# Nanobody design against a bacterial DUF4160 domain-containing protein

Target sequence: MAFNLKLPSLLAKMRWKVKIRDKERVEDPHFTIIRGTTTWRVGLRDGRFLDSGSWKDMPEDLRTVVQANLGRLRAAWDRMYPHNPVSGGEAGQDD

Starting nanobody (numbered sequentially along the chain, as is the target): QVQLQESGGGLVQAGGSLRLSCAASGNIIKRDMNGWYRQAPGKEREFVAAIDIDDITFYADSVKGRFTISRDNAKNTVYLQMNSLKPEDTAVYYCASGFQRYWGQGTQVTVSS

A model of the two together, with the target as the first chain:
């Protein structure tokens, strides 16, 4: 029951994927960007990369699609992880 | 309670400049994704500019070279410097923070020919 965001065909042909994985986790709500074998986890609350990575490495059209679909990504997370919803950790983390 | 307040909008002639400010209340500007969006009458809201947690900036093609986003963490404020304004830039400009979780009320920018 992973959620996969539909991408424009050019991004899909270039092996980009955006998904919410179905593993239960304690960590902050996030989605996963995938290119081939490389993955990046991105926080749904703040857009921070949880591991390594930066928005500078992402194509402009990928950034646009993600930004247009944050509501869907958040709803999918909350459905899959109702005990750890996106709204439950609002503004609680210091640098 | 998170609030964003835009200011700096107004009427300007083509070729002119405006500087928009987005001041935040609370402690939500902690190096997260902040951005500016705009919506013209009859159109969908569109991306204008963003600044990420590492201060890397991104711009829509239509504004590259003319607009500059910046952030002052000490003042909890994000700015959009708009130069060489065109009538096509006329819109309500919205500031967003927390990866589009929080939005301001918008400020009108009108560029006359």
């Amino acid at each position: 029951m992973a959620f996969n965001l539909k991408l424009p065909s050019l991004l899909a042909k270039m092996r980009w994927k955006v998904k919410i994985r179905d593993k239960e986790r304690v960590e902050d709500p996030h989605f996963t960007i995938i290119r081939g074998t490389t993955t990046w986890r991105v926080g749904l609350r703040d857009g921070r990369f949880l591991d390594s990575g930066s928005w500078k490495d992402m194509p402009e059209d990928l950034r646009t699609v993600v930004q247009a679909n944050l509501g869907r990504l958040r709803a999918a997370w909350d459905r899959m992880y109702p005990h750890n919803p996106v709204s439950g950790g609002e503004a609680g983390q210091d640098d | 309670q998170v609030q964003l307040q835009e200011s700096g909008g107004g009427l300007v002639q083509a070729g002119g400049s405006l500087r928009l400010s987005c001041a935040a209340s609370g402690n939500i500007i902690k190096r997260d994704m902040n951005g500016w969006y705009r919506q013209a009458p009859g159109k969908e809201r569109e991306f204008v500019a963003a600044i990420d947690i590492d201060d890397i900036t991104f711009y829509a093609d239509s504004v590259k070279g003319r607009f500059t986003i910046s952030r002052d963490n000490a003042k909890n404020t994000v700015y959009l410097q708009m130069n060489s304004l065109k009538p096509e830039d006329t819109a309500v400009y919205y500031c967003a923070s927390g990866f589009q979780r929080y939005w301001g009320q918008g400020t009108q920018v009108t560029v006359s020919s």

No binding was measured; all structures and effects described here are computed predictions.

## I53Y + R101Q

The binder's I53, in CDR2, rests against target R48. R101, in CDR3, hydrogen-bonds to the backbone of target R45 but lies near the positive charges of R45 and R74.

I53Y + R101Q makes predicted binding stronger, and this candidate becomes the current lead. Y53 keeps the R48 contact and adds a hydrogen bond to the target's G47 backbone, while Q101 only grazes the target. Binder Y37 also gains a bond to target Q67. The tyrosine's reach or reduced repulsion could be responsible.

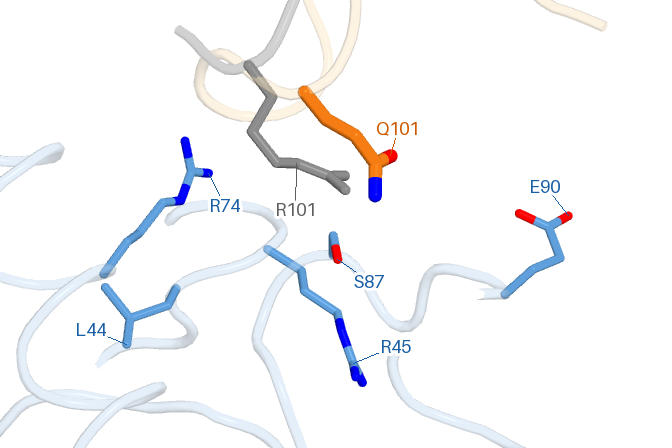
R101Q near target R45, R74 and S87, with the old side chain in gray, the new one in orange and target residues in blue. Only one of the repeated predictions is pictured each time, with dashes for its possible hydrogen bonds; the discussion ignores those that don't recur across predictions.

## R31Q + F58I

Binder R31, in CDR1, bonds through its backbone to target R48. F58, in CDR2, lies against target W55, R63 and Q67.

Adding R31Q + F58I to the binder should make binding weaker. Q31 preserves the backbone bond, while I58 no longer reaches W55. Either that lost packing or the missing charge at 31 might matter.

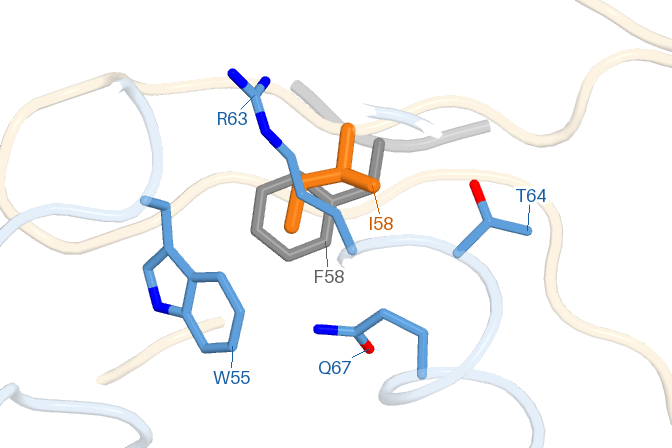
F58I beside target W55, R63 and Q67.

## D32E + M33L + F99H

In CDR1, D32 has no lasting contact and M33 touches target W55. CDR3's F99 nestles among target F31, L44, D46, G47 and L70.

With these replacements, modelled binding appears greatly diminished. No reliable bound arrangement emerges. Polar histidine may suit the largely hydrophobic pocket poorly, though the CDR1 changes could also contribute.

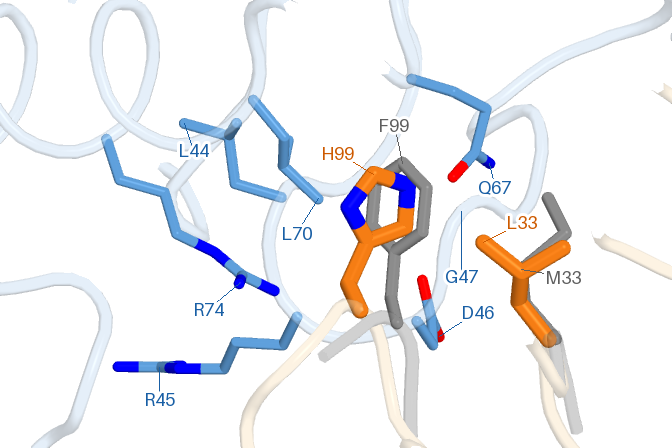
F99H and M33L laid onto the earlier design's pose, near target L44, D46 and L70.

## M33L + Y53T + Q100E

Binder M33 contacts target W55, Y53 lies along target G47 and R48, and CDR3's Q100 leans on target L70.

This variant's predicted affinity decreases sharply, and its position on the target is uncertain. Losing the tyrosine ring or placing a charge against leucine could be costly. M33L, shared with the previous candidate, is also suspect.

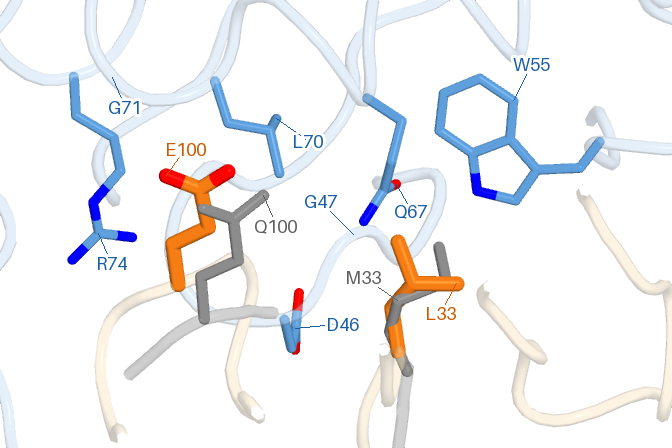
Q100E and M33L with target W55, Q67 and L70.

## R31N + A50R + F99Y

Binder R31 makes its backbone bond to target R48, CDR2's A50 brushes target Q67, and F99 occupies the pocket by target L44 and L70.

R31N + A50R + F99Y makes predicted binding far weaker. The complex cannot be modelled with confidence. Arginine may not fit the space alanine occupied, or the pocket may resist a hydroxyl group.

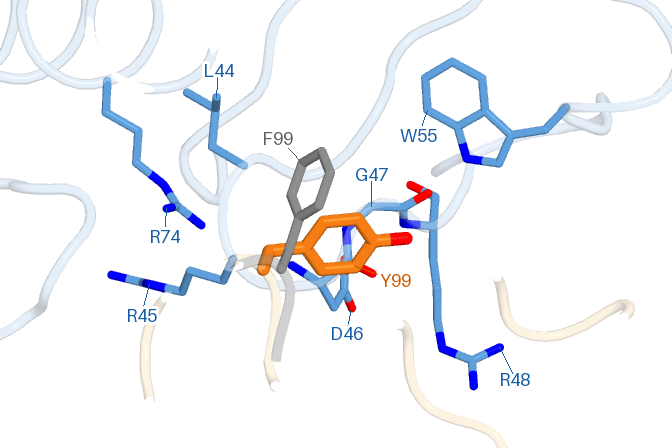
F99Y laid onto the earlier design's pose, near target L44, D46 and G47.

## D32T

Binder D32 sits in CDR1 without a persistent target contact.

Adding D32T should make binding tighter, and the candidate becomes the current lead. T32 settles against target D46. A small neutral side chain can probably approach this aspartate more easily than another negative charge can.

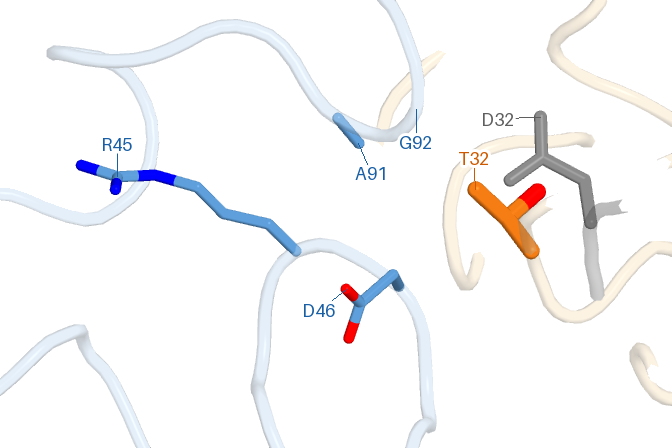
D32T next to target R45 and D46.

## M33F + F58H

Binder M33 touches target W55 and forms a backbone-to-backbone hydrogen bond with target D46. F58 rests on target W55 and R63.

In the presence of M33F + F58H, computed binding appears diminished. F33 reaches target W55 and Q67, and H58 hydrogen-bonds to target T64. However, the backbone bond to D46 disappears, as does T32's packing there. The bulky ring at 33 may displace CDR1.

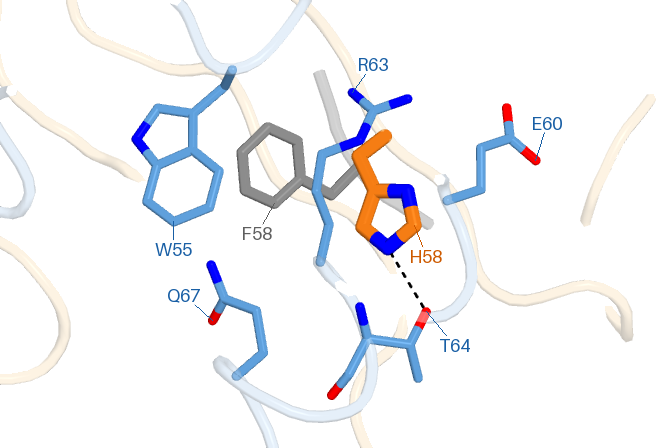
F58H among target E60, R63 and T64.

## N27F + Y53G + I56T

CDR1's N27 skims target G92. In CDR2, Y53 lies on target R48 and bonds to the F49 backbone, while I56 covers target W55 and K56.

The variant's expected affinity falls steeply. F27 and G53 make no stable contact, and T56 scarcely reaches the target. The salt bridge from binder K64 to target E60 is also lost. Stripping nonpolar surface from CDR2 probably loosens this side of the interface.

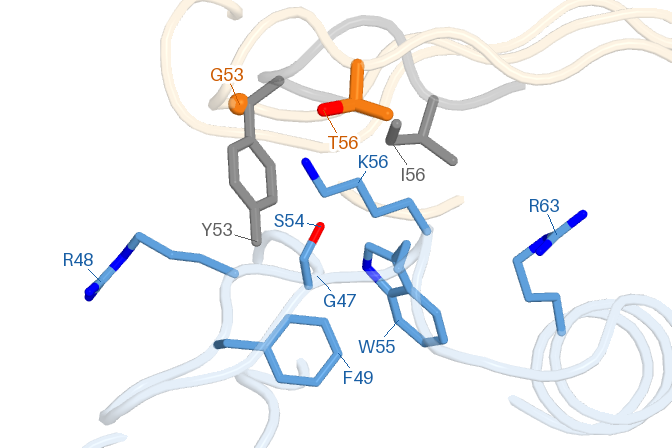
I56T and Y53G facing target R48, F49, W55 and K56.

## Q100H

Binder Q100 hydrogen-bonds to the side chain and backbone of target Q67, touches target L70, and bonds through its own backbone to target R74.

Q100H makes predicted binding weaker. H100 retains only the L70 contact. The rigid ring seems less able than a flexible amide to fit the hydrogen-bonding partners here.

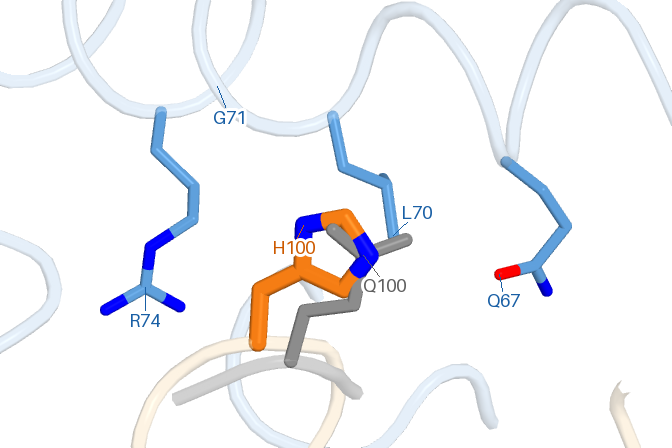
Q100H alongside target Q67, L70 and R74.

## G26Q + F58T + Q101R

CDR1's G26 has no regular contact, F58 lies on target W55 and R63, and Q101 only brushes target residues around R45 and V86.

Adding G26Q + F58T + Q101R should make binding tighter, and all three carry into the current lead. T58 hydrogen-bonds to target R63 and touches E60, and neighboring binder Y59 gains a backbone bond to E60. R101 recovers its bond to the R45 backbone, while Q26 grazes target G92.

The new bonds plausibly explain the gain, though no replacement is isolated. The result also suggests that F58's contact with W55 is dispensable, and that the first candidate owed more to I53Y than to R101Q.

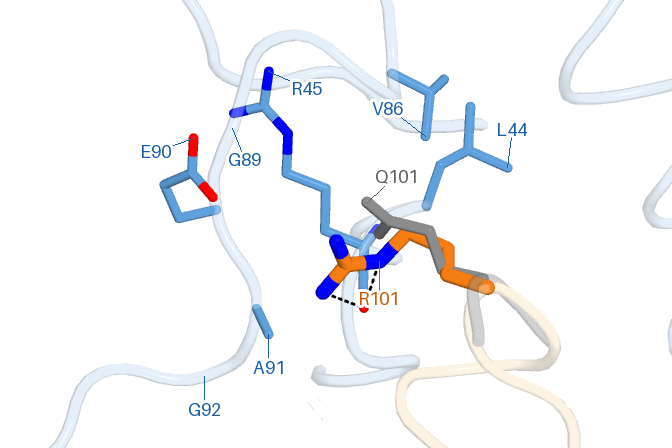
Q101R near target L44, R45 and V86.

## F99W

Binder F99 sits in the pocket formed by target F31, L44, D46, G47 and L70.

With F99W, modelled binding appears greatly diminished. W99 additionally reaches target V42, W55, V66 and Q67, but binder Q100 loses its bond to the Q67 side chain. The larger ring probably crowds the pocket and disturbs its neighbor, so broader contact need not mean better fit.

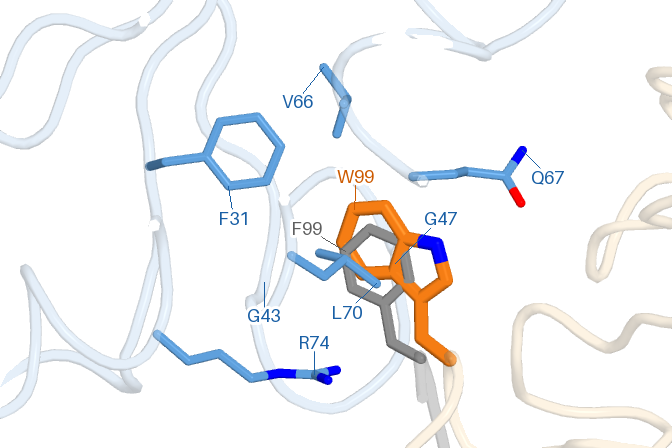
F99W surrounded by target F31, V66, Q67 and L70.

## Y53H + Q100N

Binder Y53 contacts target R48 and the F49 backbone. Q100 bonds to target Q67 and touches L70.

The variant's predicted affinity is roughly maintained, and the current lead stays. H53 keeps only the R48 packing. N100 gives up the Q67 bonds but still touches L70 and gains a backbone bond to target R74. Binder Y37 adds contacts with Q67, which may compensate.

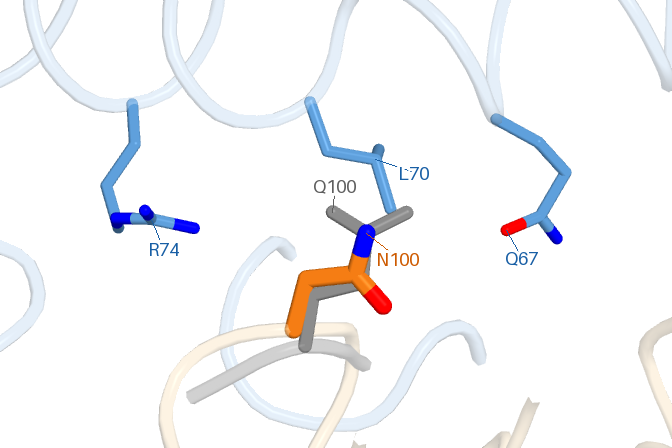
Q100N with target Q67, L70 and R74.

## I56V

Binder I56 rests on target W55 and K56.

I56V makes little difference to predicted binding and is not kept. V56 touches the same residues, suggesting that a slightly smaller branched hydrophobe suffices.

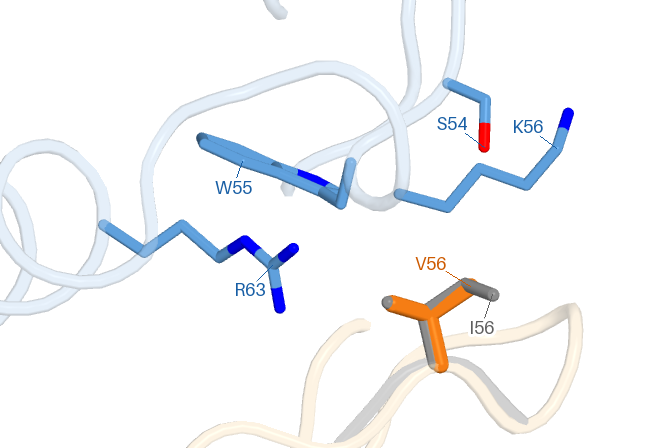
I56V against target W55 and K56.

## Y59K

Binder Y59, in CDR2, bonds through its backbone to target E60.

Adding Y59K should leave binding about the same, so the current lead stands. K59 makes the same bond and forms no salt bridge. The side chain likely matters little because the backbone does the work.

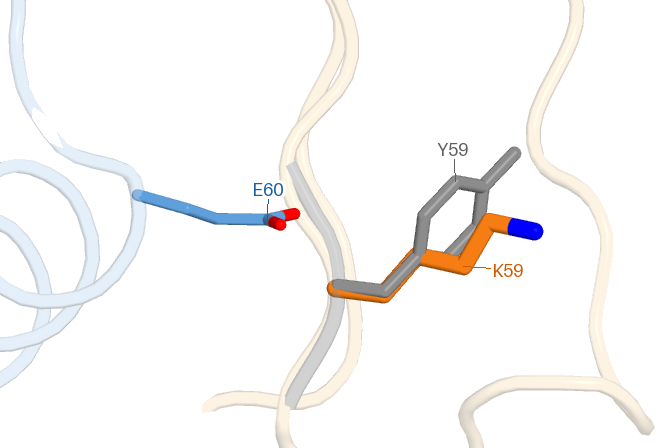
Y59K beside target E60.

## I28M + G98S + R101Y

CDR1's I28 grazes target A91, and CDR3's G98 lightly contacts target L44, R45 and D46. R101 lies along target R45 and bonds to its backbone.

With these replacements, computed binding appears much diminished. M28 has no lasting contact, S98 stays marginal, and Y101 trades R45 for target V86. Losing the R45 bond may contribute, although an earlier lead with Q101 managed without it. Serine may also constrain a loop that needs glycine.

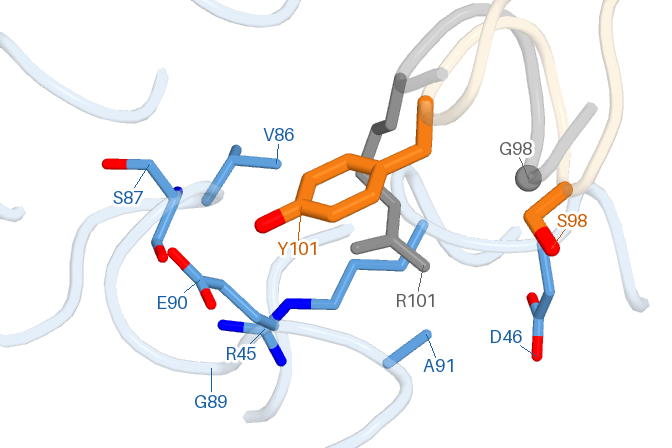
R101Y and G98S near target R45, D46 and V86.

## R31Y + Y102E

Binder R31 now forms a salt bridge with target D95 alongside its backbone bond to R48. CDR3's Y102 bonds to the backbone of target A91.

The variant's predicted affinity decreases. Y31 keeps the backbone bond but cannot form the salt bridge, and E102 makes no steady contact. Both holds on the target's acidic tail are gone, which probably explains the drop.

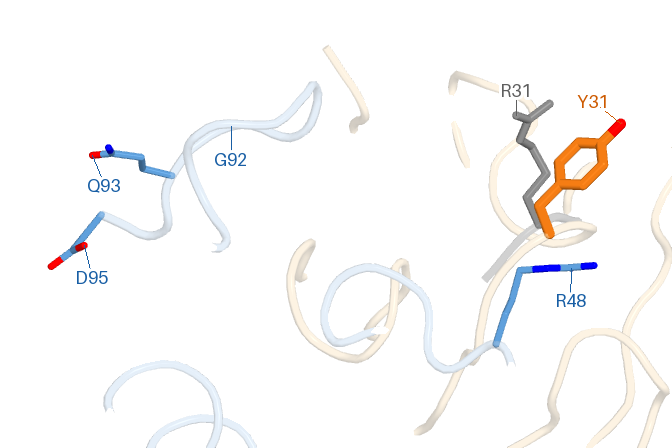
R31Y with target R48 and D95.

## D52H + Y53R + Y102M

CDR2's D52 touches target W55, Y53 contacts target R48 and F49, and Y102 bonds to target A91.

D52H + Y53R + Y102M makes predicted binding far weaker. No dependable pose is found. Arginine at 53 would face the like charge of R48, and methionine lacks tyrosine's hydroxyl, but the cause remains uncertain.

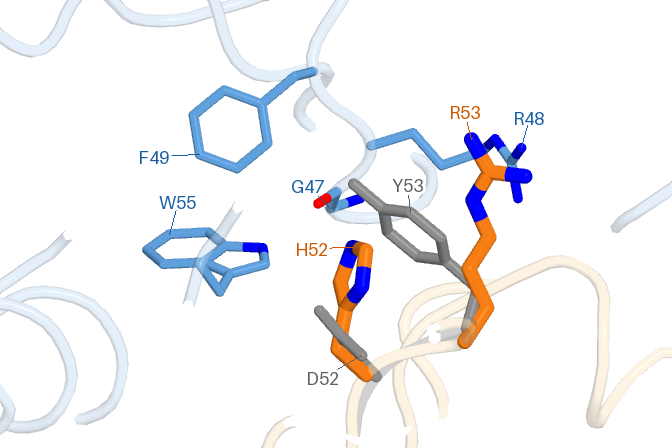
Y53R and D52H laid onto the earlier design's pose, by target R48, F49 and W55.

## N27I + Y53T + R101T

Binder N27 makes no consistent contact. Y53 and R101 bond to the backbones of target F49 and R45, respectively.

Adding these replacements should make binding much weaker. I27 stays clear of the target, T53 retains only R48 packing, and T101 bonds to target R74 instead. Each backbone bond has been absent from a well-performing candidate, so their combined loss or the smaller side chains may be the problem.

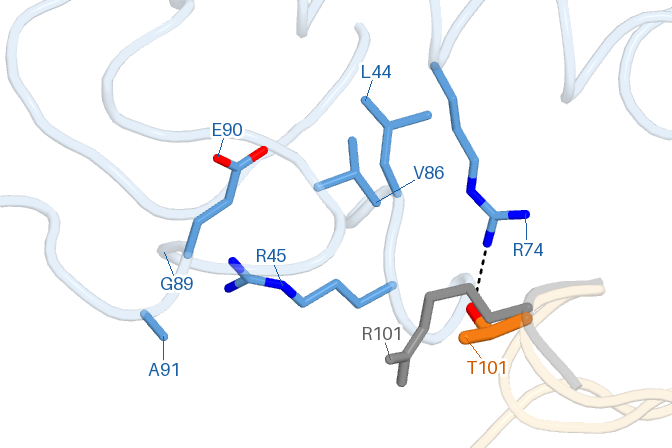
R101T near target R45 and R74.

## N27Q + T32I + G98Y

Binder N27 has no stable contact, T32 rests on target D46, and G98 skims target L44, R45 and D46.

In their presence, modelled binding appears greatly diminished. Q27 and I32 make no lasting contact, Y98 hardly engages, and binder M33 loses its backbone bond to D46. Added bulk at 32 or 98 may push the loops away.

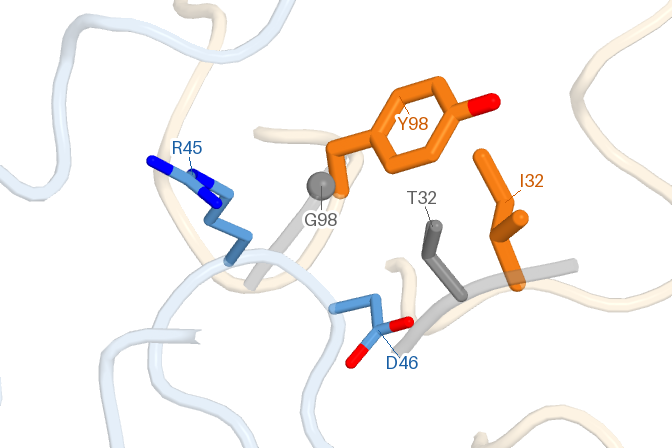
G98Y and T32I beside target R45 and D46.

## The resulting design

The best design carries G26Q + D32T + I53Y + F58T, with arginine restored at 101. Its interface is confidently modelled, and it is predicted to bind far better than the starting nanobody.

Final sequence: QVQLQESGGGLVQAGGSLRLSCAASQNIIKRTMNGWYRQAPGKEREFVAAIDYDDITTYADSVKGRFTISRDNAKNTVYLQMNSLKPEDTAVYYCASGFQRYWGQGTQVTVSS

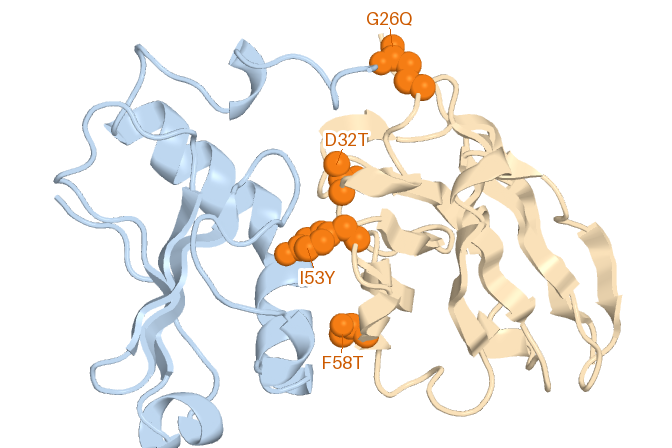
The whole final complex, with the target in pale blue, the binder in pale orange and side chains that differ from the start as orange spheres.

## What the predictions favor

The clearest evidence comes from single replacements. The predictions favor phenylalanine at binder 99, in the pocket by target F31, L44 and L70, and glutamine over histidine at 100, beside target Q67. They prefer small, neutral threonine at 32, against target D46. Isoleucine or valine serves at 56, on target W55 and K56, and 59 accepts tyrosine or lysine.

Combined replacements give more tentative support to an aromatic ring at binder 53 against target R48, and threonine at 58 bonding to target R63. They also favor keeping M33 and G98 near target D46, R101 along target R45, and R31 and Y102 on the target's tail. Framework Y37, F47 and K64 contact the target's E60–Q67 stretch but were never varied.

The predictions argue against enlarging F99, crowding target D46, shrinking the CDR2 side chains at 53 and 56 together, or trading established hydrogen bonds for extra bulk.